# A minibinder against a Halomonadaceae phosphohistidine phosphatase

The site on this phosphohistidine phosphatase from Halomonadaceae posed a problem of mixed chemistry. Nonpolar side chains lay beside charged ones and exposed loop backbone, so a binder had to cover greasy surface while satisfying polar groups that would otherwise be content in water. All structures and binding outcomes described here were computed, and none was measured.

Target sequence: MSDRVMIMRHGKAKPGQPDADRELSERGCHDASRMGAWLAASLDEEWRRPLRVVASPFRRAQQTAILVAEPLGLTVETLELITPDDPVEPVIEWLLKHAAGTPWLLVSHMPLVGELTTRLVEGGRGQGMHFPTAAIASLEADVWAAGCARLSGFHTPADIS

Starting binder, 71 residues: MDFDELIADLPPDRRREARAFRRNIDALLQRELPAYGDTPEGRAEIARIARGADRAFRRKFLGIDDDEAAQ

Predicted starting complex, target first:
């Protein structure tokens, strides 16, 4: 049975300084909450029950993750490897070791979420796919390595309206 | 069946992709072997990765979703 990982870009953030402390806008909070409710309603029990949530330490990712996790009844863990400018290779290594048998939701940033998704699905160093804010890519894989995943879904707040 | 025979019916571009995939997995396994150590647990983990890569290869290049149907 294939493993599952979901990759999410944080919700829309307000301007501010320092960058790591920028908070979600009202729209960003609304979108994150809607995506969480959608996951709670749409995920099969076998994936929902063992699901775990990790987020970048940046405030906007933490806020997004908390809002998504709330209707799922989950707590948010922090992963230091998925900040905006982090490379994808360490994240793939992390997935290789931690996502076997455990479904994860990773809440992170562009460009990383796009580059990571493309690398897992396509294998090469092509352009990363675009993620609107609060978008979730759903991936399945028998092993978490470059080129070994399939994109099984891609949903934005607009799609679930 | 040897790897070259396994992919022989693929178009040339797909054969190149299959060989690149195989090289990347071989490199991954070579890098990870020392990290897992020579213990029963480490060997089991390497075997798990190798099996998952084989299933991913069969799905991506051979169109096989069910090992039962493919064997």
């Amino acid at each position: 049975m294939s493993d599952r990982v979901m990759i999410m870009r944080h919700g829309k953030a307000k301007p501010g300084q320092p960058d790591a402390d920028r908070e979600l806008s009202e729209r960003g909070c609304h979108d994150a909450s809607r995506m969480g409710a959608w996951l709670a309603a749409s995920l099969d029990e076998e994936w929902r029950r063992p699901l775990r949530v990790v987020a970048s330490p940046f405030r906007r990712a933490q806020q997004t993750a908390i809002l998504v996790a709330e209707p799922l009844g989950l707590t948010v863990e922090t992963l230091e490897l998925i900040t905006p400018d982090d490379p994808v290779e360490p994240v793939i290594e992390w997935l290789l070791k931690h996502a076997a048998g455990t479904p994860w939701l990773l809440v992170s940033h562009m460009p990383l979420v796009g580059e990571l998704t493309t690398r897992l699905v396509e294998g090469g160093r092509g352009q990363g796919m675009h993620f609107p804010t609060a978008a979730i890519a759903s991936l399945e894989a028998d092993v978490w390595a470059a080129g070994c995943a399939r994109l099984s879904g891609f949903h934005t707040p607009a799609d679930i309206s | 069946m040897d790897f070259d025979e396994l992919i022989a019916d693929l178009p040339p571009d797909r054969r190149r992709e299959a060989r690149a995939f195989r090289r990347n997995i071989d490199a991954l396994l070579q890098r990870e072997l020392p990290a897992y150590g020579d213990t029963p647990e480490g060997r089991a983990e390497i075997a798990r990765i190798a099996r998952g890569a084989d299933r991913a290869f069969r799905r991506k290049f051979l169109g096989i979703d069910d090992d039962e149907a493919a064997q």

The starting binder faced the target with its second helix, which included F21 and E32, and its third, which included R48 through K60. On the third helix, I49 rested against target L96 and V143. A script chose the changes, and each trial was built on and compared with the incumbent, the best design up to that point. Residues below belong to the binder unless marked as the target's.

## Contacts with the target backbone

Trial 1 made D26→L + K60→R. D26 had no lasting contact with the target, while K60 hydrogen-bonded to the backbone of target V121 and G147. Carrying these changes, the modelled complex appeared about as stable as the incumbent, so the starting design stayed. L26 also remained clear of the target. R60 kept the bond to target G147, traded target V121 for the backbone of target E122, and lay against that residue, while R48 lost its bond to the backbone of target L96. Arginine could apparently take over lysine's role as a hydrogen-bond donor.

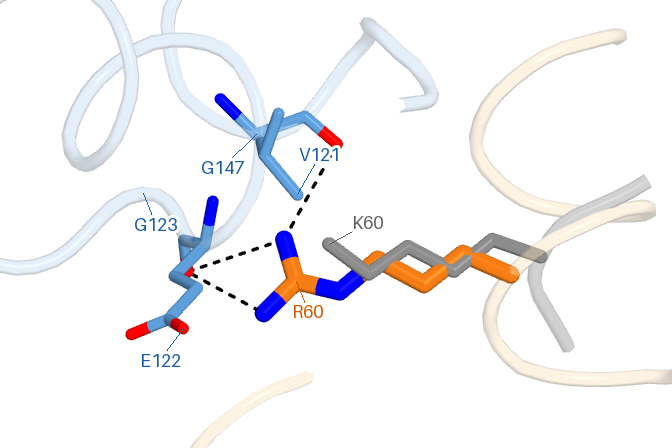
K60→R near target V121, E122, G123 and G147, with the old side chain in gray, the new one in orange and target residues in blue. Only one of the repeated predictions is pictured each time, with dashes for its possible hydrogen bonds; the text goes by what most predictions agree on, which may be fewer bonds.

Trial 2 made Y36→W + R48→W. Y36, on the second helix, grazed target K97, and R48 bonded to the backbone of target L96. Against the incumbent, predicted binding was far weaker. The variant could not be placed reliably on the target, so its contacts were unknown. A rigid indole may have been a poor substitute for arginine's flexible reach, though W36 could also have contributed.

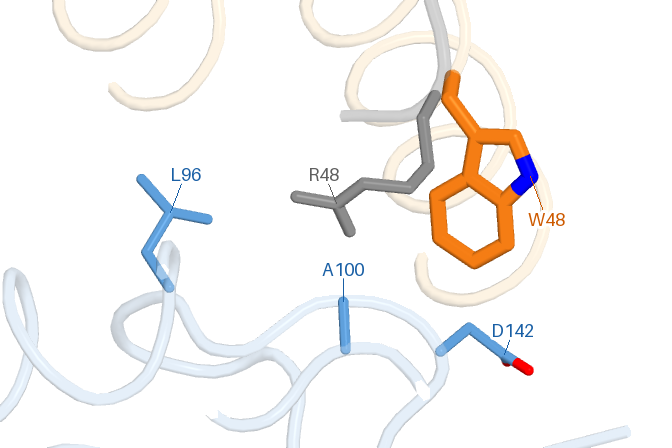
R48→W laid onto the earlier design's pose, with target L96, A100 and D142.

Trial 3 made R55→A + K60→F. R55 lay against target D142 and formed a salt bridge with it, and K60 held its backbone bonds. The predicted effect on binding was strongly unfavorable, and no trustworthy pose emerged. Two positive charges had gone at once, and neither replacement side chain could donate a hydrogen bond, which plausibly left the target's oxygens without partners.

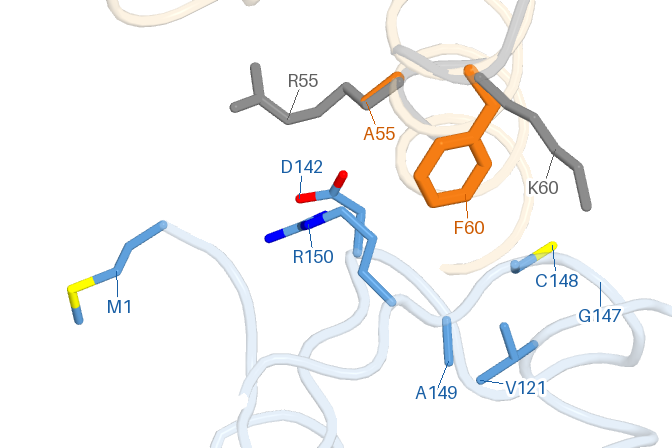
R55→A + K60→F laid onto the earlier design's pose, with target M1, V121, D142, G147, C148, A149 and R150.

Trial 4 made F21→A + K60→E. The F21 ring rested on target C148, beside K60's partner, target G147. With this pair, the computed complex appeared far less stable than the incumbent, and the binder's placement was uncertain. Alanine gave up the ring's nonpolar surface, and glutamate offered negative charge to carbonyl oxygens that need donors. Either could have accounted for the loss.

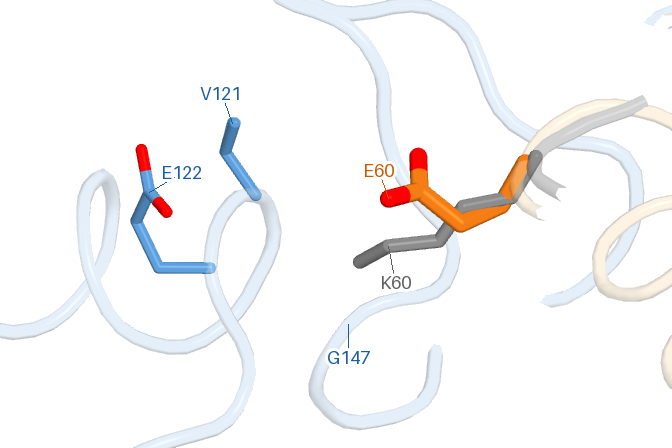
K60→E laid onto the earlier design's pose, with target V121, E122 and G147.

## The face of the third helix

Trial 5 made R55→Q + A56→I. R55 paired with target D142, and the methyl group of A56 sat against target C148. Predicted binding was much weaker than the incumbent's, with no dependable model of the complex. Glutamine removed the charge, and branched isoleucine may have been too bulky where alanine already reached the target.

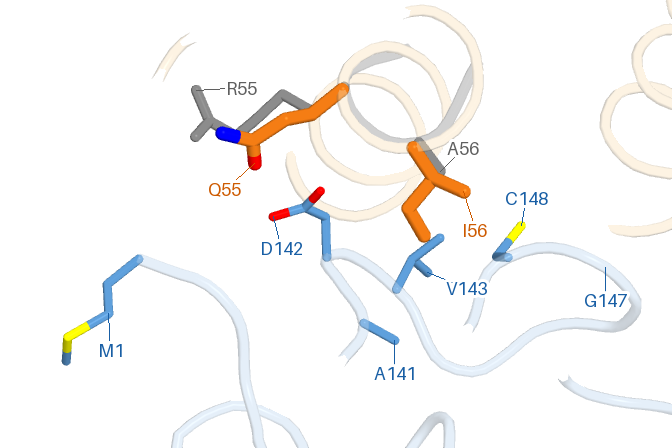
R55→Q + A56→I laid onto the earlier design's pose, with target M1, A141, D142, V143, G147 and C148.

Trial 6 made R48→S + A56→G, shortening the residues that met the backbone of target L96 and the side of target C148. The expected effect on binding was very unfavorable, and the pose was unresolved. Serine probably lacked the reach of arginine, while glycine removed the methyl contact and tends to loosen a helix.

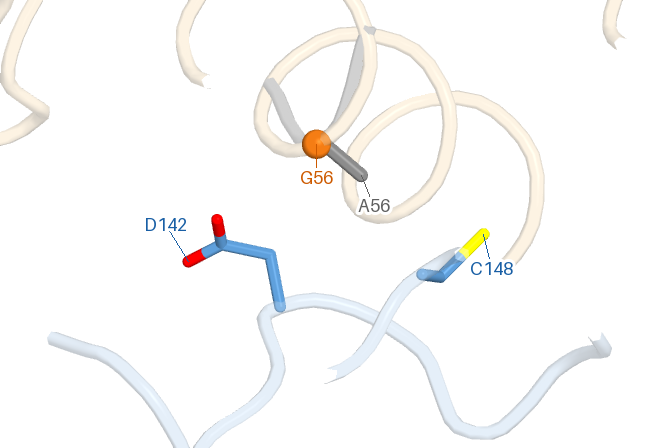
A56→G laid onto the earlier design's pose, with target D142 and C148.

Trial 7 made R48→Q + K60→R, changing the backbone-binding residues at both ends of this face. The modelled complex appeared far less stable than the incumbent. R60 bonded to the backbone of target E122 and G147, but Q48 made no persistent contact. Since R60 had been tolerated in trial 1, suspicion fell on position 48. Yet trial 1 had also lost the bond to target L96 at no net cost, so arginine may have supplied more than that bond, perhaps its charge.

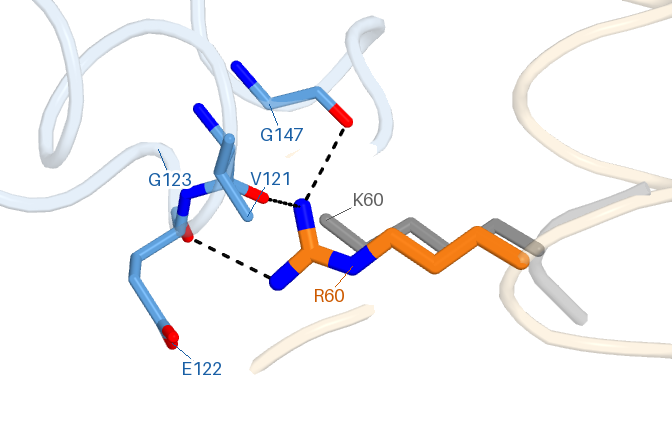
K60→R with target V121, E122, G123 and G147.

## Where the second and third helices meet the target

Trial 8 made L28→F + K60→V. L28 brushed target L96 and A145, and K60 reached the backbone of target V121 and G147. Relative to the incumbent, computed binding was far weaker, and no credible pose was found. Valine's short, nonpolar side chain could not reproduce lysine's bonds, and the larger ring at 28 may have added crowding.

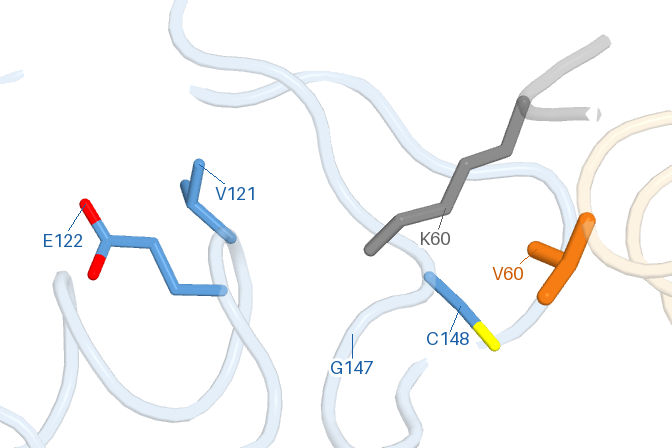
K60→V with target V121, E122, G147 and C148.

Trial 9 made E32→A + G52→A. E32 leaned on target L96, close to the like charge of target E93, and G52 lightly touched target D142 and V143. The predicted effect on binding was strongly unfavorable, leaving the binder without a reliable position. Any relief of charge repulsion was apparently outweighed. Glutamate's contact with target L96 may have mattered, or position 52 may have had no room for even a methyl group.

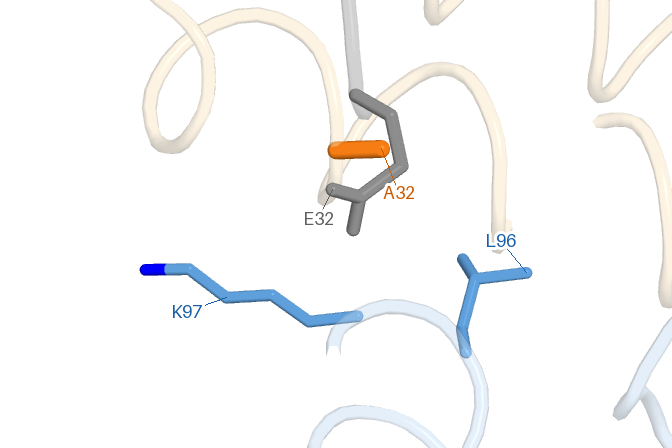
E32→A with target L96 and K97.

Trial 10 made Y36→G + A53→Y. Both old residues made only glancing contact, Y36 with target K97 and A53 with target V143. Carrying the pair, the predicted complex appeared less stable than the incumbent. G36 had no steady contact, but Y53 spread across target V143, A145 and C148, and L28 settled against target L96. The added packing did not explain the decline. Glycine may have weakened the second helix, or tyrosine may have strained the fit.

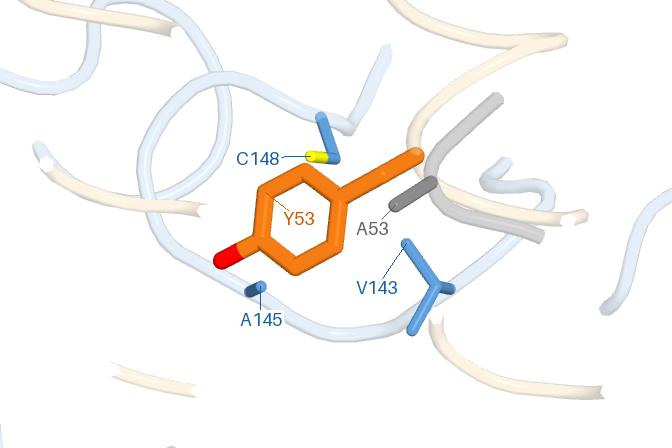
A53→Y with target V143, A145 and C148.

Trial 11 made F21→L + A53→L. F21 covered target C148, and A53 just reached target V143. Predicted binding was weaker than the incumbent's. L53 sat firmly against target V143, but L21 only skimmed target A146, and K60 lost its bond to target V121. Losing the aromatic contact was a plausible cause, although both trials that enlarged position 53 had now fared worse.

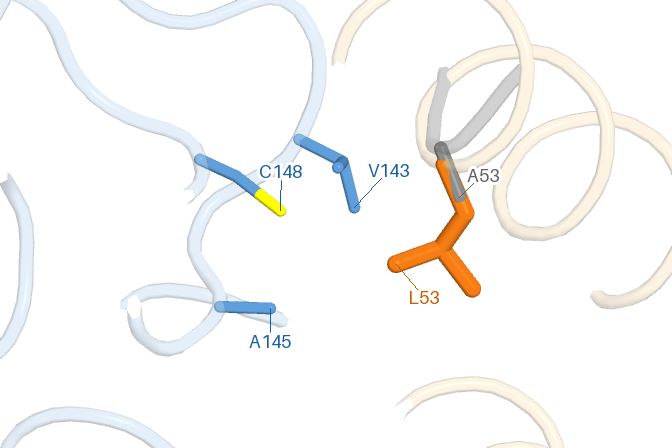
A53→L with target V143, A145 and C148.

## Around target D142 and its loop neighbors

Trial 12 made G52→N + R59→D. G52 lay at the edge of target D142 and V143. R59 formed a salt bridge with target D142 and rested against target R150, despite their like charges. The computed effect on binding was very unfavorable, and the pose could not be established. Aspartate might have suited target R150, but it probably repelled target D142, and asparagine added bulk where there had been no side chain.

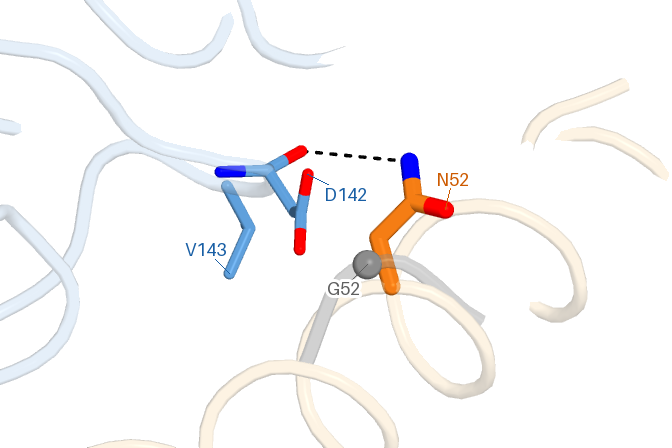
G52→N with target D142 and V143.

Trial 13 made R48→P + K60→R. R48 bonded to the backbone of target L96, and K60 to that of target V121 and G147. The modelled complex appeared much less stable than the incumbent. P48 made no lasting contact, R60 bonded only to target G147, and E32 came away from target L96. Proline cannot donate a hydrogen bond and can distort a helix, making it the likelier cause.

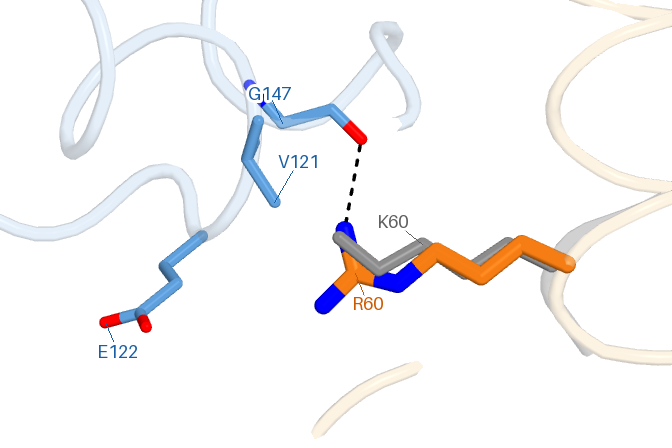
K60→R with target V121, E122 and G147.

Trial 14 made R55→K + K60→R, exchanging the two kinds of basic side chain. R55 had its salt bridge with target D142, and K60 its bonds to target V121 and G147. Predicted binding was stronger, and this variant became the incumbent. K55 still lay against target D142, though without the salt bridge, and R60 bonded to the backbone of target E122 and G147. That salt bridge was therefore dispensable in this model. The neutral result of trial 1 hinted that K55 helped, alone or together with R60, but neither change was isolated.

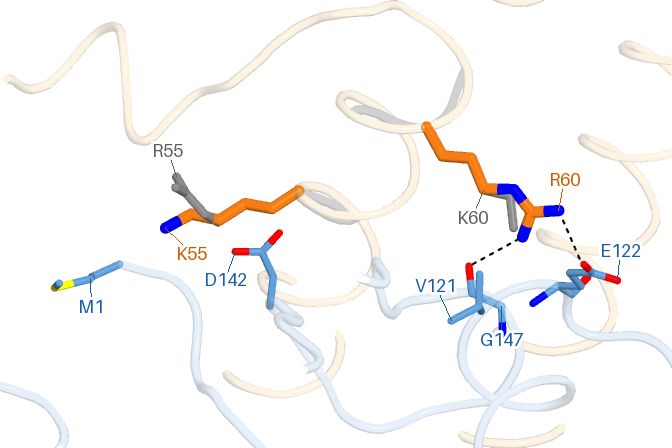
R55→K + K60→R with target M1, V121, E122, D142 and G147.

Trial 15 made F21→M + R48→L. In the new incumbent, F21 rested on target G147 and C148, while R48 bonded to target L96 and lay against target A100. The predicted effect on binding was strongly unfavorable, with no convincing placement. Both replacements offered nonpolar surface, but methionine lacked the flat ring and leucine lacked the charged, hydrogen-bonding tip. Hydrophobicity alone seemed insufficient.

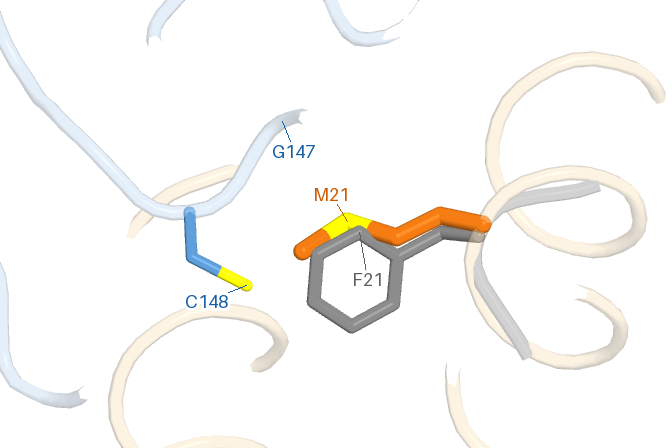
F21→M laid onto the earlier design's pose, with target G147 and C148.

Trial 16 made L28→W + R59→D. L28 grazed target L96 and A145. R59 now hydrogen-bonded to target S2, besides meeting target D142 and R150. With these changes, the computed complex appeared far less stable than the incumbent, and its geometry was uncertain. The trial repeated two earlier features, an aromatic ring at 28 and an acid at 59, so crowding and repulsion both remained possible causes.

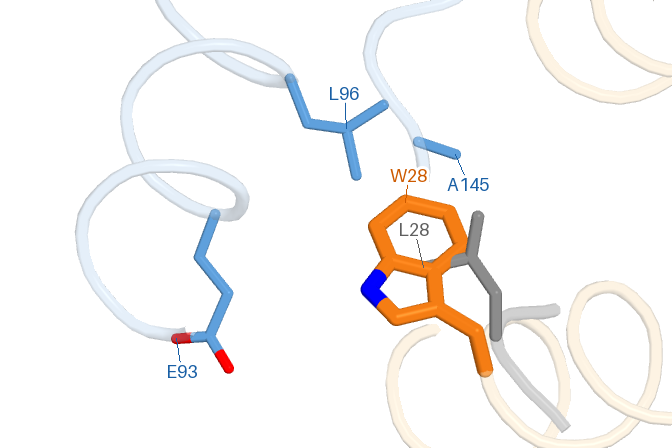
L28→W laid onto the earlier design's pose, with target E93, L96 and A145.

Trial 17 made K55→E + R59→N. Both old residues lay against target D142, with R59 supplying the salt bridge. Predicted binding was far weaker than the incumbent's, and no reliable pose was obtained. Replacing two positive side chains with an acid and a short neutral amide probably turned attraction to target D142 into repulsion.

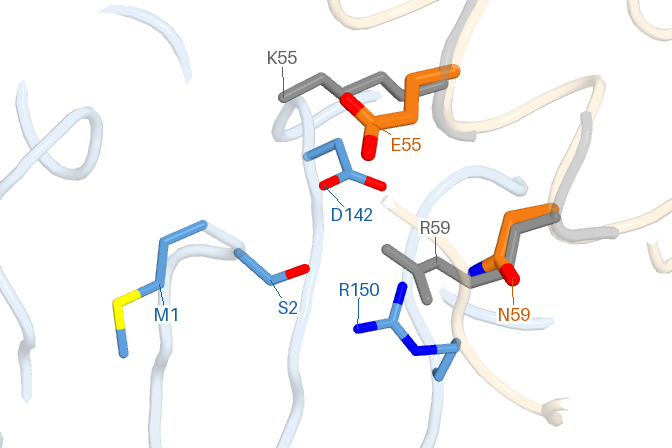
K55→E + R59→N laid onto the earlier design's pose, with target M1, S2, D142 and R150.

## The rim near target G123

Trial 18 made N24→D + P34→E, both on the second helix. N24 brushed target G123, and P34 had no steady contact. The predicted effect on binding was favorable, and the variant replaced the incumbent. D24 still only brushed target G123, and E34 stayed off the target. Elsewhere, R60 came to rest against target E122 and R48 left target A100. These small shifts did not clearly explain the gain. Removing a proline may have steadied the helix, or the added negative charge may have offset the binder's many arginines.

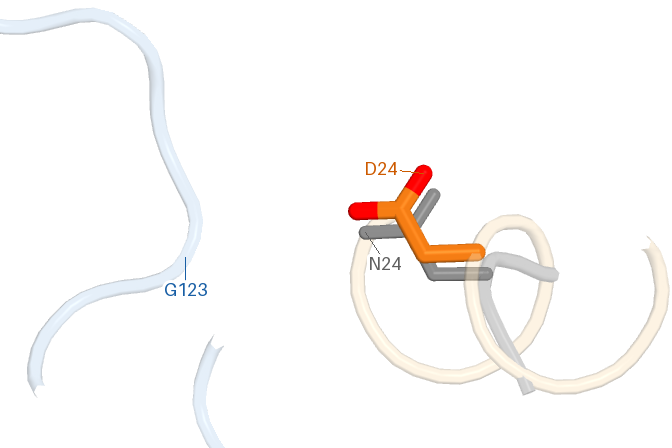
N24→D with target G123.

Trial 19 made D24→N + R48→G. D24 lightly touched target G123, and R48 bonded to the backbone of target L96. The modelled complex appeared far less stable than the incumbent. N24 kept the light touch, while G48 had no persistent contact. Asparagine at 24 had served in earlier incumbents, so the loss of arginine was the likelier main cause, in keeping with every other replacement at 48.

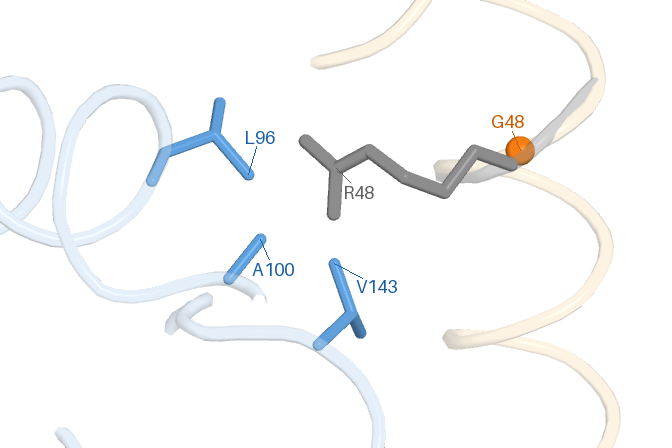
R48→G with target L96, A100 and V143.

## The whole interface

The best design came from trial 18 and carried N24→D + P34→E + R55→K + K60→R. Its predicted binding was far better than that of the starting design, and its interface was modelled with confidence.

Final binder: MDFDELIADLPPDRRREARAFRRDIDALLQRELEAYGDTPEGRAEIARIARGADKAFRRRFLGIDDDEAAQ

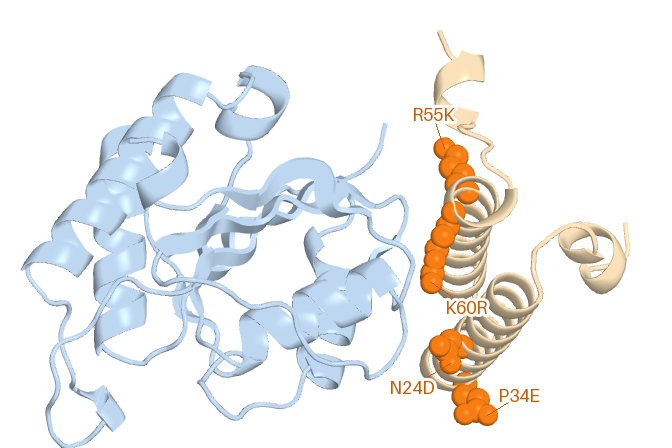
The final complex, with the target in pale blue, the binder in pale orange and side chains that differ from the start as orange spheres.

Because changes came in pairs, preferences at single positions were inferences. The predictions favored long, positive side chains along the third helix: arginine at 48 for the backbone of target L96, lysine at 55 and arginine at 59 beside target D142, and arginine at 60 for the backbone of target E122 and G147. Among these lay the nonpolar contacts, with F21's ring on target G147 and C148, a small A56 on target C148, and I49, which was never varied, on target L96 and V143. The predictions also favored the acidic pair D24 and E34 on the second helix. Like charges remained between R59 and target R150, and between D67 and target D142.

The features to avoid were those found in variants with weaker predicted binding: any tested replacement of R48, loss of positive charge at 55, 59 or 60, loss of the ring at 21, glycine or isoleucine at 56, and added bulk at 28, 52 or 53.